# Nanobody variants against a polymerase nucleotidyl transferase domain-containing protein

The target is a polymerase nucleotidyl transferase domain-containing protein from Bacillota.

Target sequence, possibly a single domain: MINSEIIIKKLKEELEPLQYVHAMWLEGADAIGQADEYSDIDIYIDIEDEHEQEAIDKVENILSRVSEIDYKYVMNHGHPKLRQRIYHLKGSSEYLMIDFCWQLHSRDKEEYVYIKGNTIEAAKVIFDKSEIIRYKDYKEEDYKSFNIEALEECKYRYSQHCRVEKYIHRGMYLEAYAYYNRYVLEPLINVLRMIYTPAHAHYYLIHISQHLPKNEVEKLQFFAQVSSLKDIEDKIPQAKIWFSELVERLKELGME

Starting nanobody, numbered sequentially like the target: QLQLVETGGGLVKPGGSLRLSCVVSGFTIRYHAMAWVRQAPGKELEWVSSISPLGDSTYYEDSVKGRFTISTDNAKNTLYLQMSSLKPEDTAVYYCARVKQIGGKYSIDHWGQGTQVTVSS

Computed backbone of the complex, before any changes:
């Protein structure tokens, strides 16, 4: 079976000798050296600007020699220094999407810098010829004012649960569900993120089961599992109690 | 509903200045990465400038560095692009965009209708 190790090895072997490729690295949990049957891969290379098309062609040539590219999507987000494509190779797991990013060498490398010791957004460096991957120290003050403002918005939403309750009284499940998510569930997620992953408070549910303690995940899952108007109605008061407890924990951490 | 509304475009002579505004509703601008993106006639979409959540980092395409300034007014939930020393090659439709960023990857998940900037003698 074609797996992430085979793909990464082939890419490394053929890209590392190229003078116009400065670095290759991975992001995500695949960096722990064991992919499971559901893993995708996120691959980055730093390339000289004038070799952009050559580097894209080279990567696609390498991938096609591993196996047929049976899916390809070109991401057009307009960023002047980034190119991104999604691939799948025939004979690999249906989950093994290759999210490939070419980063032009002339970019502002301070646009994104990794936090030392951060296991949520980490680089696994395959090779780095030119000090491309850069790190900064975690500083609480970098995130505190953002999180304080976000907390006030969460408190506002918790003052507005009447917006959910009116749709419950009207018998309108789809609207009640949408407003429950916005006014009840999202603020719980945000406050939990502020407690446990303050540098990534905007992550919402992305990998939350891996980032929070199991007991917090289980409790959050209880509030996420709503199947009826009655269920929503019954969970709102319980959510208010938990939200108040989480806000108090934030005060004890100095987030007020 | 989520809306991004651009204003402030128009016709200006080379060397002139314009200030573009993007009034946002349906989300709080401060909590998101935001960008100005442009498309000139017959050209592909081009990223002009972006600002990180909280506004603590700004980025500019090379051809506009020193001439354009991105900023926000969080009280008005508004994104700005101050353009000076305008050149004919700056002629384009300018779009306000919300940027989704996870790790080192970007995408635009929402944009406005655009505002025309024309730089011509």
């Amino acid at each position: 079976m074609i797996n992430s190790e085979i793909i990464i090895k082939k890419l490394k072997e053929e890209l590392e000798p190229l003078q116009y490729v400065h670095a290759m690295w991975l992001e995500g949990a695949d960096a722990i050296g064991q992919a499971d049957e559901y893993s995708d891969i996120d691959i980055y290379i730093d390339i000289e600007d004038e070799h952009e098309q050559e580097a894209i062609d080279k990567v696609e040539n390498i991938l096609s020699r591993v196996s047929e590219i049976d899916y390809k999507y070109v991401m057009n987000h307009g960023h002047p220094k980034l190119r991104q494509r999604i691939y799948h190779l025939k004979g690999s797991s249906e989950y093994l999407m290759i999210d490939f990013c070419w980063q032009l060498h002339s970019r502002d490398k301070e646009e994104y810098v990794y936090i030392k010791g951060n296991t949520i957004e980490a680089a696994k460096v395959i090779f780095d010829k030119s000090e491309i991957i850069r790190y900064k120290d975690y500083k609480e003050e970098d995130y505190k004012s953002f999180n304080i403002e976000a907390l006030e918005e969460c408190k506002y939403r918790y003052s507005q649960h009447c917006r959910v309750e009116k749709y419950i009284h009207r018998g309108m499940y789809l609207e009640a569900y949408a407003y429950y998510n916005r006014y009840v569930l999202e603020p719980l997620i945000n406050v939990l993120r502020m407690i446990y992953t303050p540098a990534h408070a905007h992550y919402y549910l992305i990998h939350i089961s891996q980032h929070l303690p199991k007991n917090e995940v289980e409790k959050l899952q209880f509030f996420a599992q709503v199947s009826s108007l009655k269920d929503i109605e019954d969970k709102i008061p319980q959510a208010k109690i938990w939200f108040s407890e989480l806000v108090e924990r934030l005060k004890e951490l100095g987030m007020e | 509903q989520l809306q991004l509304v651009e204003t402030g475009g128009g016709l200006v002579k080379p060397g002139g200045s314009l200030r573009l505004s993007c009034v946002v509703s349906g989300f709080t601008i401060r909590y998101h990465a935001m960008a100005w993106v442009r498309q000139a006639p017959g050209k592909e979409l081009e990223w002009v400038s972006s600002i990180s959540p909280l506004g603590d980092s700004t980025y500019y395409e090379d051809s506009v560095k020193g001439r354009f300034t991105i900023s926000t007014d969080n009280a008005k939930n508004t994104l700005y692009l101050q353009m000076s020393s305008l050149k004919p090659e700056d002629t384009a439709v300018y779009y306000c965009a919300r940027v989704k960023q996870i790790g080192g990857k970007y995408s635009i998940d929402h944009w406005g209708q655009g505002t025309q900037v024309t730089v011509s003698s």

All structures and binding effects described here are computed, not measured.

## The CDR3 loop

What happens when the starting nanobody takes L54I+G103F? Binder L54 lies in CDR2 and G103 in CDR3, and their partners are unknown because the starting complex cannot be modelled reliably. The design is expected to be a weaker binder. Its placement is also uncertain, so no contacts explain the result, and the start remains the working design.

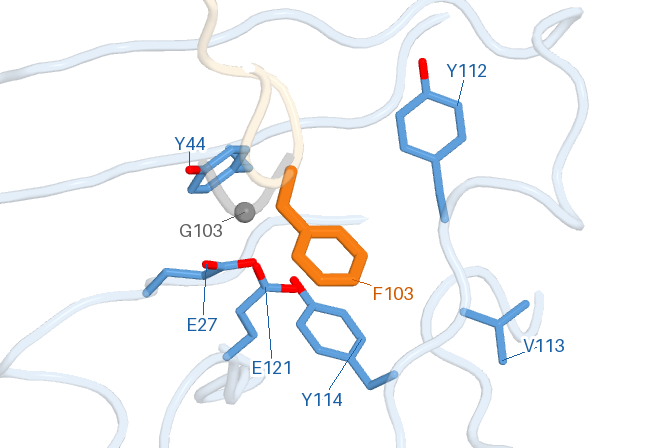
G103F near target E27, Y44, Y112 and E121, with the old side chain in gray, the new one in orange and target residues in blue. Each close-up shows one of several predicted models, with close polar atoms joined by dashes; the text counts only contacts that most of the models share.

How does G104I, one step along CDR3, compare? This glycine likewise has no partners that can be assigned. The prediction is for a weaker binder, again without a dependable structure. A branched side chain may restrict the loop's shape, but that is only conjecture.

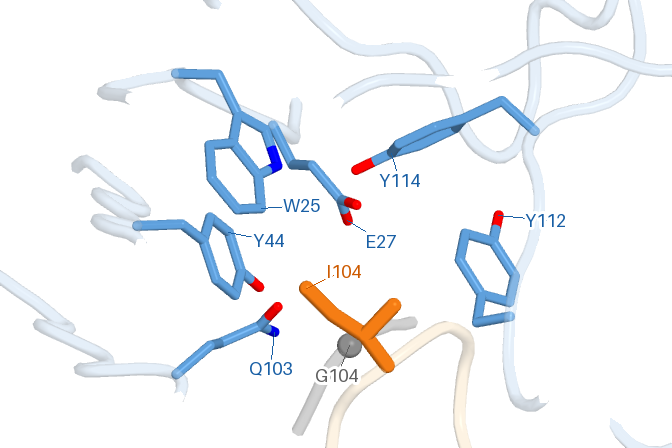
G104I with target W25, E27, Y44, Q103, Y112 and Y114.

What does S107Y do later in the same loop? The serine's contacts are unknown too. This design is expected to be a stronger binder and becomes the working design. The complex can now be modelled with confidence, with binder Y107 resting against target M75 and hydrogen bonding to target D99. Tyrosine probably helps by offering both a ring for the methionine and a hydroxyl that reaches much farther than serine's.

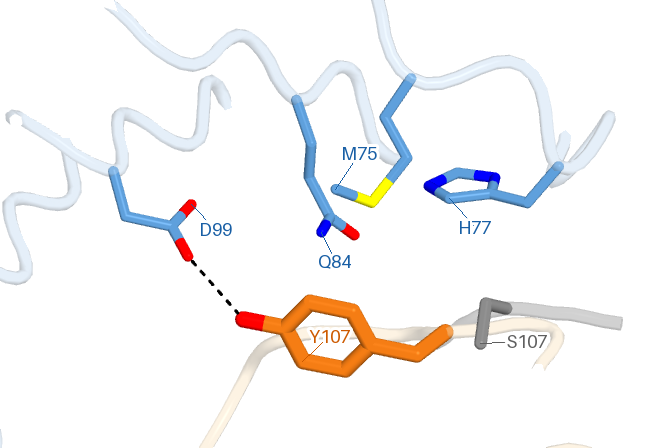
S107Y with target M75, H77, Q84 and D99.

## Around target E111 and F146

What follows from L54R+Q101K? In the working design, binder L54 lies against target F146, while Q101 in CDR3 only grazes target E111, Y112, E121 and H202. A stronger binder is expected, and both substitutions are carried forward.

Binder R54 keeps the F146 contact. K101 lies along target Y112, hydrogen bonds to the backbone of E111, and uses its own backbone to bond to H202. Elsewhere, binder Y59, I102 and G103 gain contacts while T28 and Y106 lose some. The lysine may anchor CDR3 more firmly, although the two substitutions cannot be judged separately.

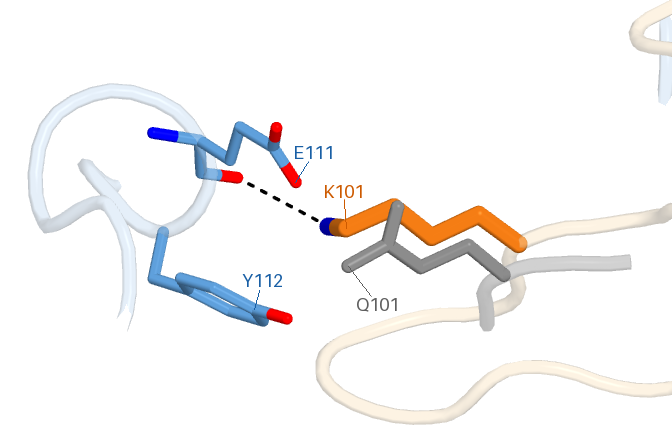
Q101K with target E111 and Y112.

How does the working design respond to Y31L+R54L? Binder Y31 in CDR1 covers F146, E149 and E153 on a target helix and hydrogen bonds to the backbone of E149, while binder R54 touches F146. The result is expected to be a far stronger binder, and it becomes the working design.

Binder L31 contacts the same residues plus target A150, and the restored L54 spreads over target S145, F146 and E149. Leucines plausibly fit this helical face better than the larger, more polar side chains do. The gain belongs to the pair, since neither is tested alone.

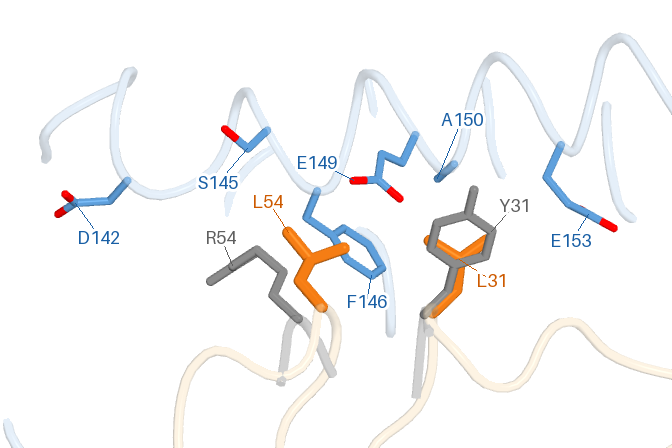
Y31L+R54L with target S145, F146, E149, A150 and E153.

What if L31D puts a charge in CDR1? The binder's leucine sits against target F146, E149, A150 and E153. A far weaker binder is expected, so L31 stays. In the new model, D31 leaves that patch and forms a salt bridge with target R157. Aspartate probably suits neither the nonpolar surface nor the two glutamates, and the salt bridge does not appear to compensate.

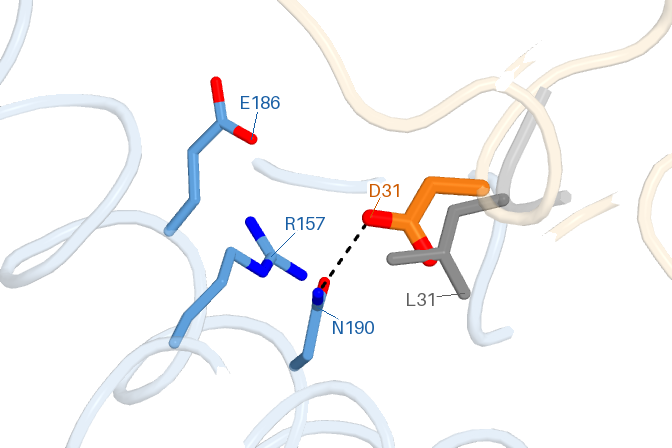
L31D with target R157, E186 and N190, the old binder overlaid on the new pose.

## The target helix and the loops facing CDR3

What is the effect of L54V+G103H? Binder L54 touches target S145, F146 and E149, and the backbone of G103 hydrogen bonds to target E121. This pair is expected to give a weaker binder and is set aside.

V54 no longer reaches target S145. H103 keeps the E121 bond and adds bonds to target E27 and Y44, but neighbouring binder G104 loses its backbone bonds to those same two residues. The histidine may therefore displace existing interactions more than add to them, and the shorter valine may also contribute.

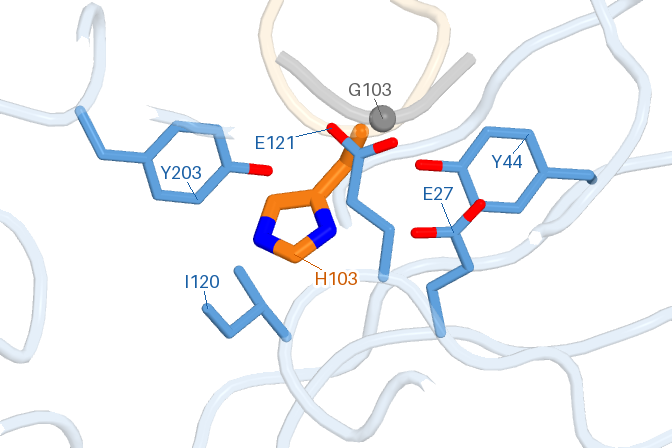
G103H with target E27, Y44, I120, E121 and Y203.

How does L31D+I108L fare? Binder L31 rests on the helix around target A150, and I108 in CDR3 touches target H77. The design is expected to be a far weaker binder. L108 preserves the H77 contact, whereas D31 again pairs with target R157 and now also sits near the like charge of target E186. Because L31D alone gives a large predicted loss, it is the likely cause here.

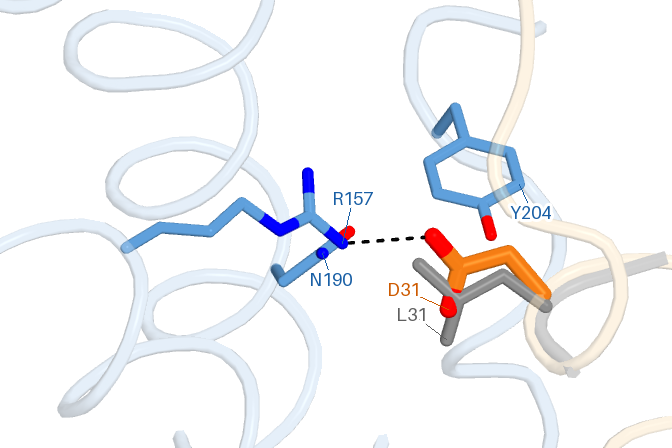
L31D with target R157, N190 and Y204, the old binder superimposed on the new pose.

## CDR2 and the target strands

What comes of two tyrosines, L54Y+K105Y? Binder L54 lies on the target helix. K105 in CDR3 forms salt bridges with target D42 and D99 and fits against Y44, Q84 and C101, all on target strands. The expectation is a far weaker binder. No trustworthy arrangement emerges, so the new contacts are unknown, though removing a positive charge from between two aspartates is a plausible cost.

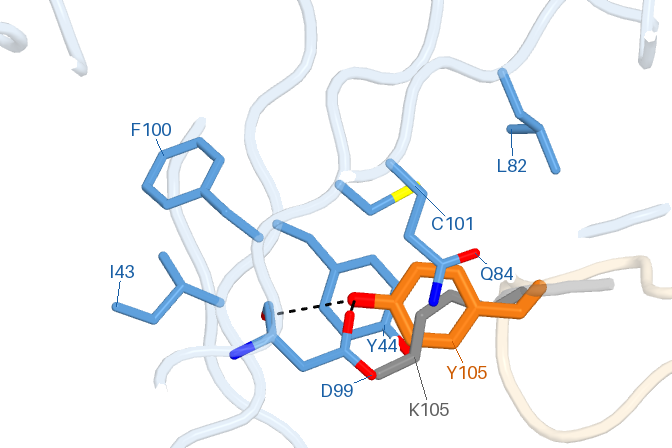
K105Y with target Y44, L82, Q84, D99 and C101.

And what about L54R+K105Y? The same binder residues are replaced, the leucine beside target F146 and the lysine between target D42 and D99. This design is expected to be a weaker binder than the working design, which stays as it is.

R54 still touches target F146 and E149 and hydrogen bonds to S145. Y105 retains only the contact with target Q84, and binder G104 and Y107 each lose an interaction. The missing salt bridges probably matter. The loss is milder than with L54Y+K105Y, suggesting that position 54 accepts arginine more readily than tyrosine in this setting.

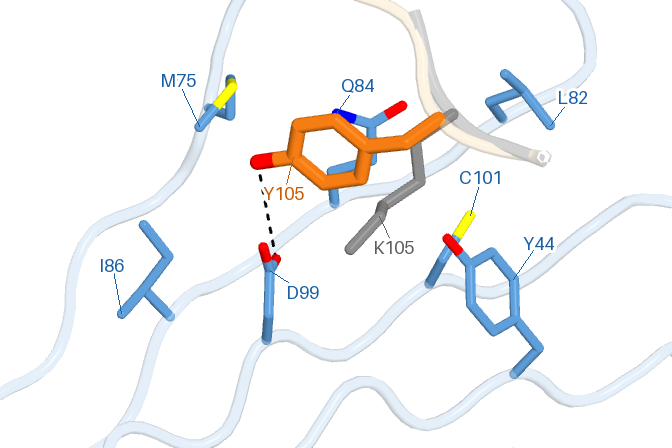
K105Y with target Y44, M75, Q84, I86, D99 and C101.

What does P53A+S57K do within CDR2? Binder P53 touches target F146, and S57 has no consistent partner. Predicted binding is about the same, and neither substitution is kept. A53 maintains the F146 contact, while K57 forms a salt bridge with target E111. That bridge may barely repay the cost of ordering and desolvating a lysine, or the two substitutions may offset each other.

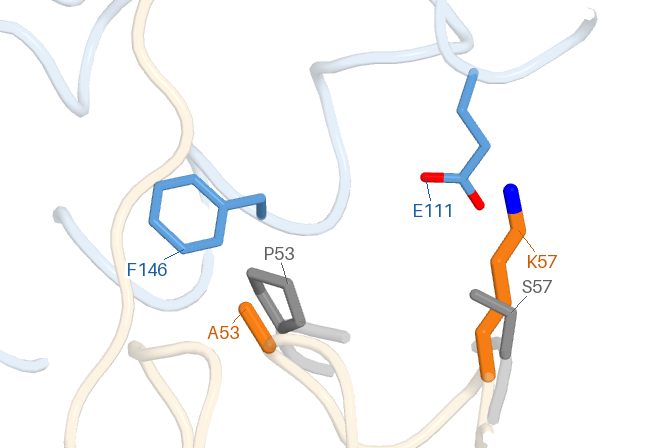
P53A+S57K with target E111 and F146.

## The middle of CDR3

What changes with G104T? The binder's glycine makes backbone hydrogen bonds to target E27, Y44 and Q103. With threonine, the design is expected to be a weaker binder. T104 hydrogen bonds to target E27 and Q103 and touches Y112, but the original backbone bonds are gone. Binder K101 also loses its contact with target Y112, and T28 its hold on target E153. The new interactions seem too modest to cover these losses.

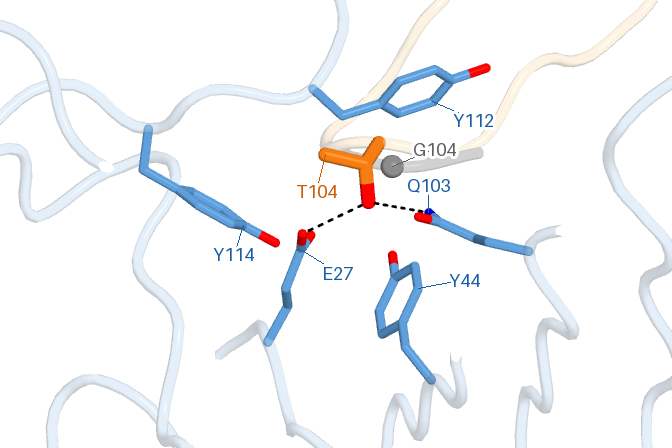
G104T with target E27, Y44, Q103, Y112 and Y114.

How does exchanging a ring for an acid, Y106E, turn out? Binder Y106 contacts target H79, L82 and E111, hydrogen bonds to E111, and bonds through its backbone to target Q84. Binding is expected to be essentially unchanged, and Y106 stays. E106 still lies against target H79 and L82 and hydrogen bonds to H79 and Y112. Other binder residues gain contacts with target H77, while G104 and Y107 each lose one. These exchanges apparently balance, so the ring does not seem essential.

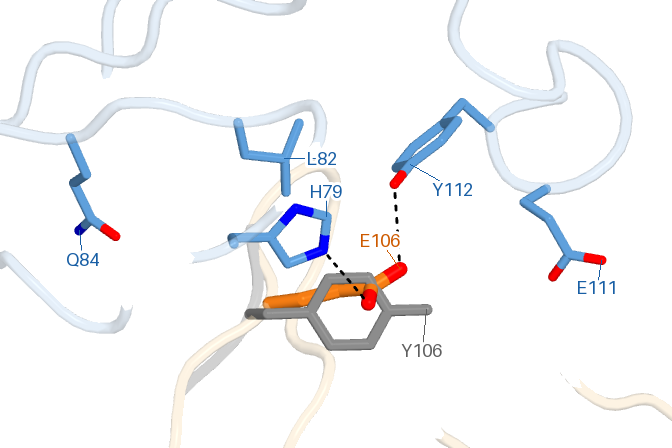
Y106E with target H79, L82, Q84, E111 and Y112.

What do two prolines, G104P+Y106P, do to this loop? Both original binder residues make backbone hydrogen bonds, G104 to target E27, Y44 and Q103, and Y106 to target Q84. A weaker binder is expected. P104 touches target Y44 and Y112, and P106 touches target H77, H79 and L82, but neither keeps those bonds. Proline lacks a backbone NH and restricts loop shape, which could explain the loss at either position.

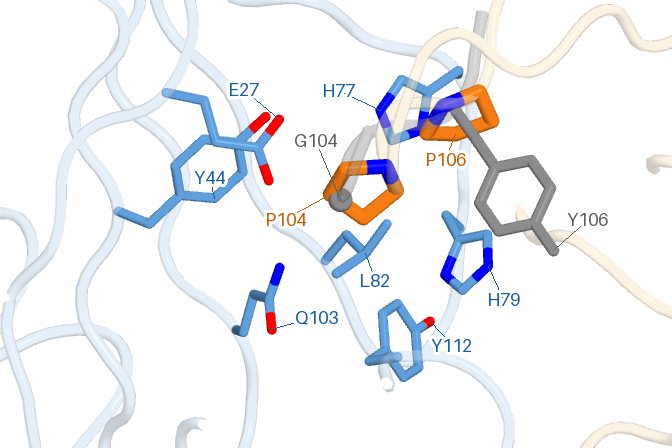
G104P+Y106P with target E27, Y44, H77, H79, L82, Q103 and Y112.

Where does L54H+G104R lead? Binder L54 spans target S145, F146 and E149, while the G104 backbone engages target E27, Y44 and Q103. The design is expected to be a far weaker binder.

H54 loses target E149. R104 gives up the E27 bond but keeps the other two, and adds a salt bridge with target E121, a bond to the V113 backbone and contacts with Y44, Y112 and Y114. Binder T28 and K101 lose some packing. These contacts do not readily explain so large a drop, though burying arginine or covering the helix less well may be costly.

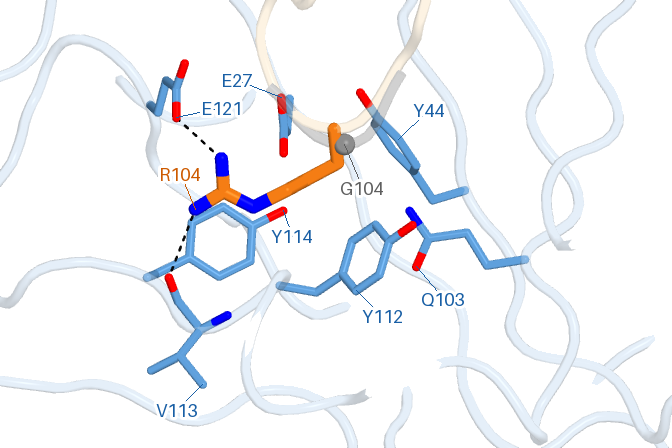
G104R with target E27, Y44, Q103, Y112, V113, Y114 and E121.

What if both glycines change, in G103S+G104L? Binder G103 bonds through its backbone to target E121, and G104 to target E27, Y44 and Q103. The design is expected to bind about as well as the working design and is not adopted.

S103 keeps the E121 bond and adds one to target E27. L104 keeps the bond to target Q103 and settles among Y44, Y112 and Y114, while binder K101 and K105 lose some packing. Position 104 can thus hold a sizeable side chain, at least beside S103, perhaps because nonpolar contact and the serine's bond make up for what is lost.

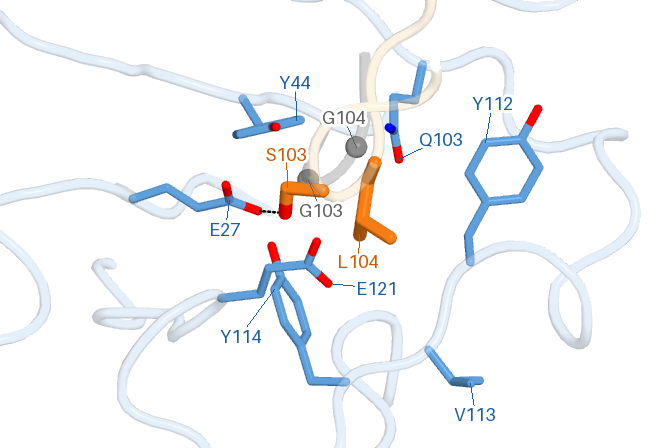
G103S+G104L with target E27, Y44, Q103, Y112, Y114 and E121.

## The whole interface

The best design in the series carries Y31L+Q101K+S107Y, with position 54 back at its starting leucine. It is expected to be a far stronger binder than the start, and its interface is modelled with confidence.

Its sequence: QLQLVETGGGLVKPGGSLRLSCVVSGFTIRLHAMAWVRQAPGKELEWVSSISPLGDSTYYEDSVKGRFTISTDNAKNTLYLQMSSLKPEDTAVYYCARVKKIGGKYYIDHWGQGTQVTVSS

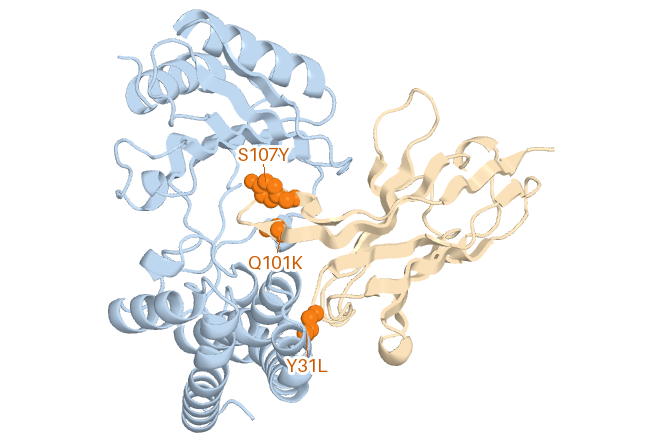
The whole complex, with the target in pale blue, the binder in pale orange and the side chains of Y31L+Q101K+S107Y as orange spheres.

On the target helix from S145 to E153, the predictions favor medium-sized nonpolar side chains, with leucine at binder positions 31 and 54. Binder T28 and R30 add polar contacts to target E153 and E149.

In CDR3, they favor tyrosine at 107 beside target M75, lysine at 105 between target D42 and D99, and lysine at 101 near target E111 and Y112, though the evidence for both lysines comes from paired substitutions. Glycines at binder 103 and 104 let the backbone hydrogen bond to the target, and serine with leucine is a comparable pair. Y106E and P53A+S57K are also tolerated without predicted gain.

The clearest thing to avoid is aspartate at binder position 31. The predictions also disfavor threonine or isoleucine at 104 and, in the pairs tried, tyrosine at 105, a bulky ring at 103, arginine at 104, and prolines at 104 and 106. Overall, they favor preserving the helix packing, the K105 salt bridges and the CDR3 backbone bonds over simply adding contacts.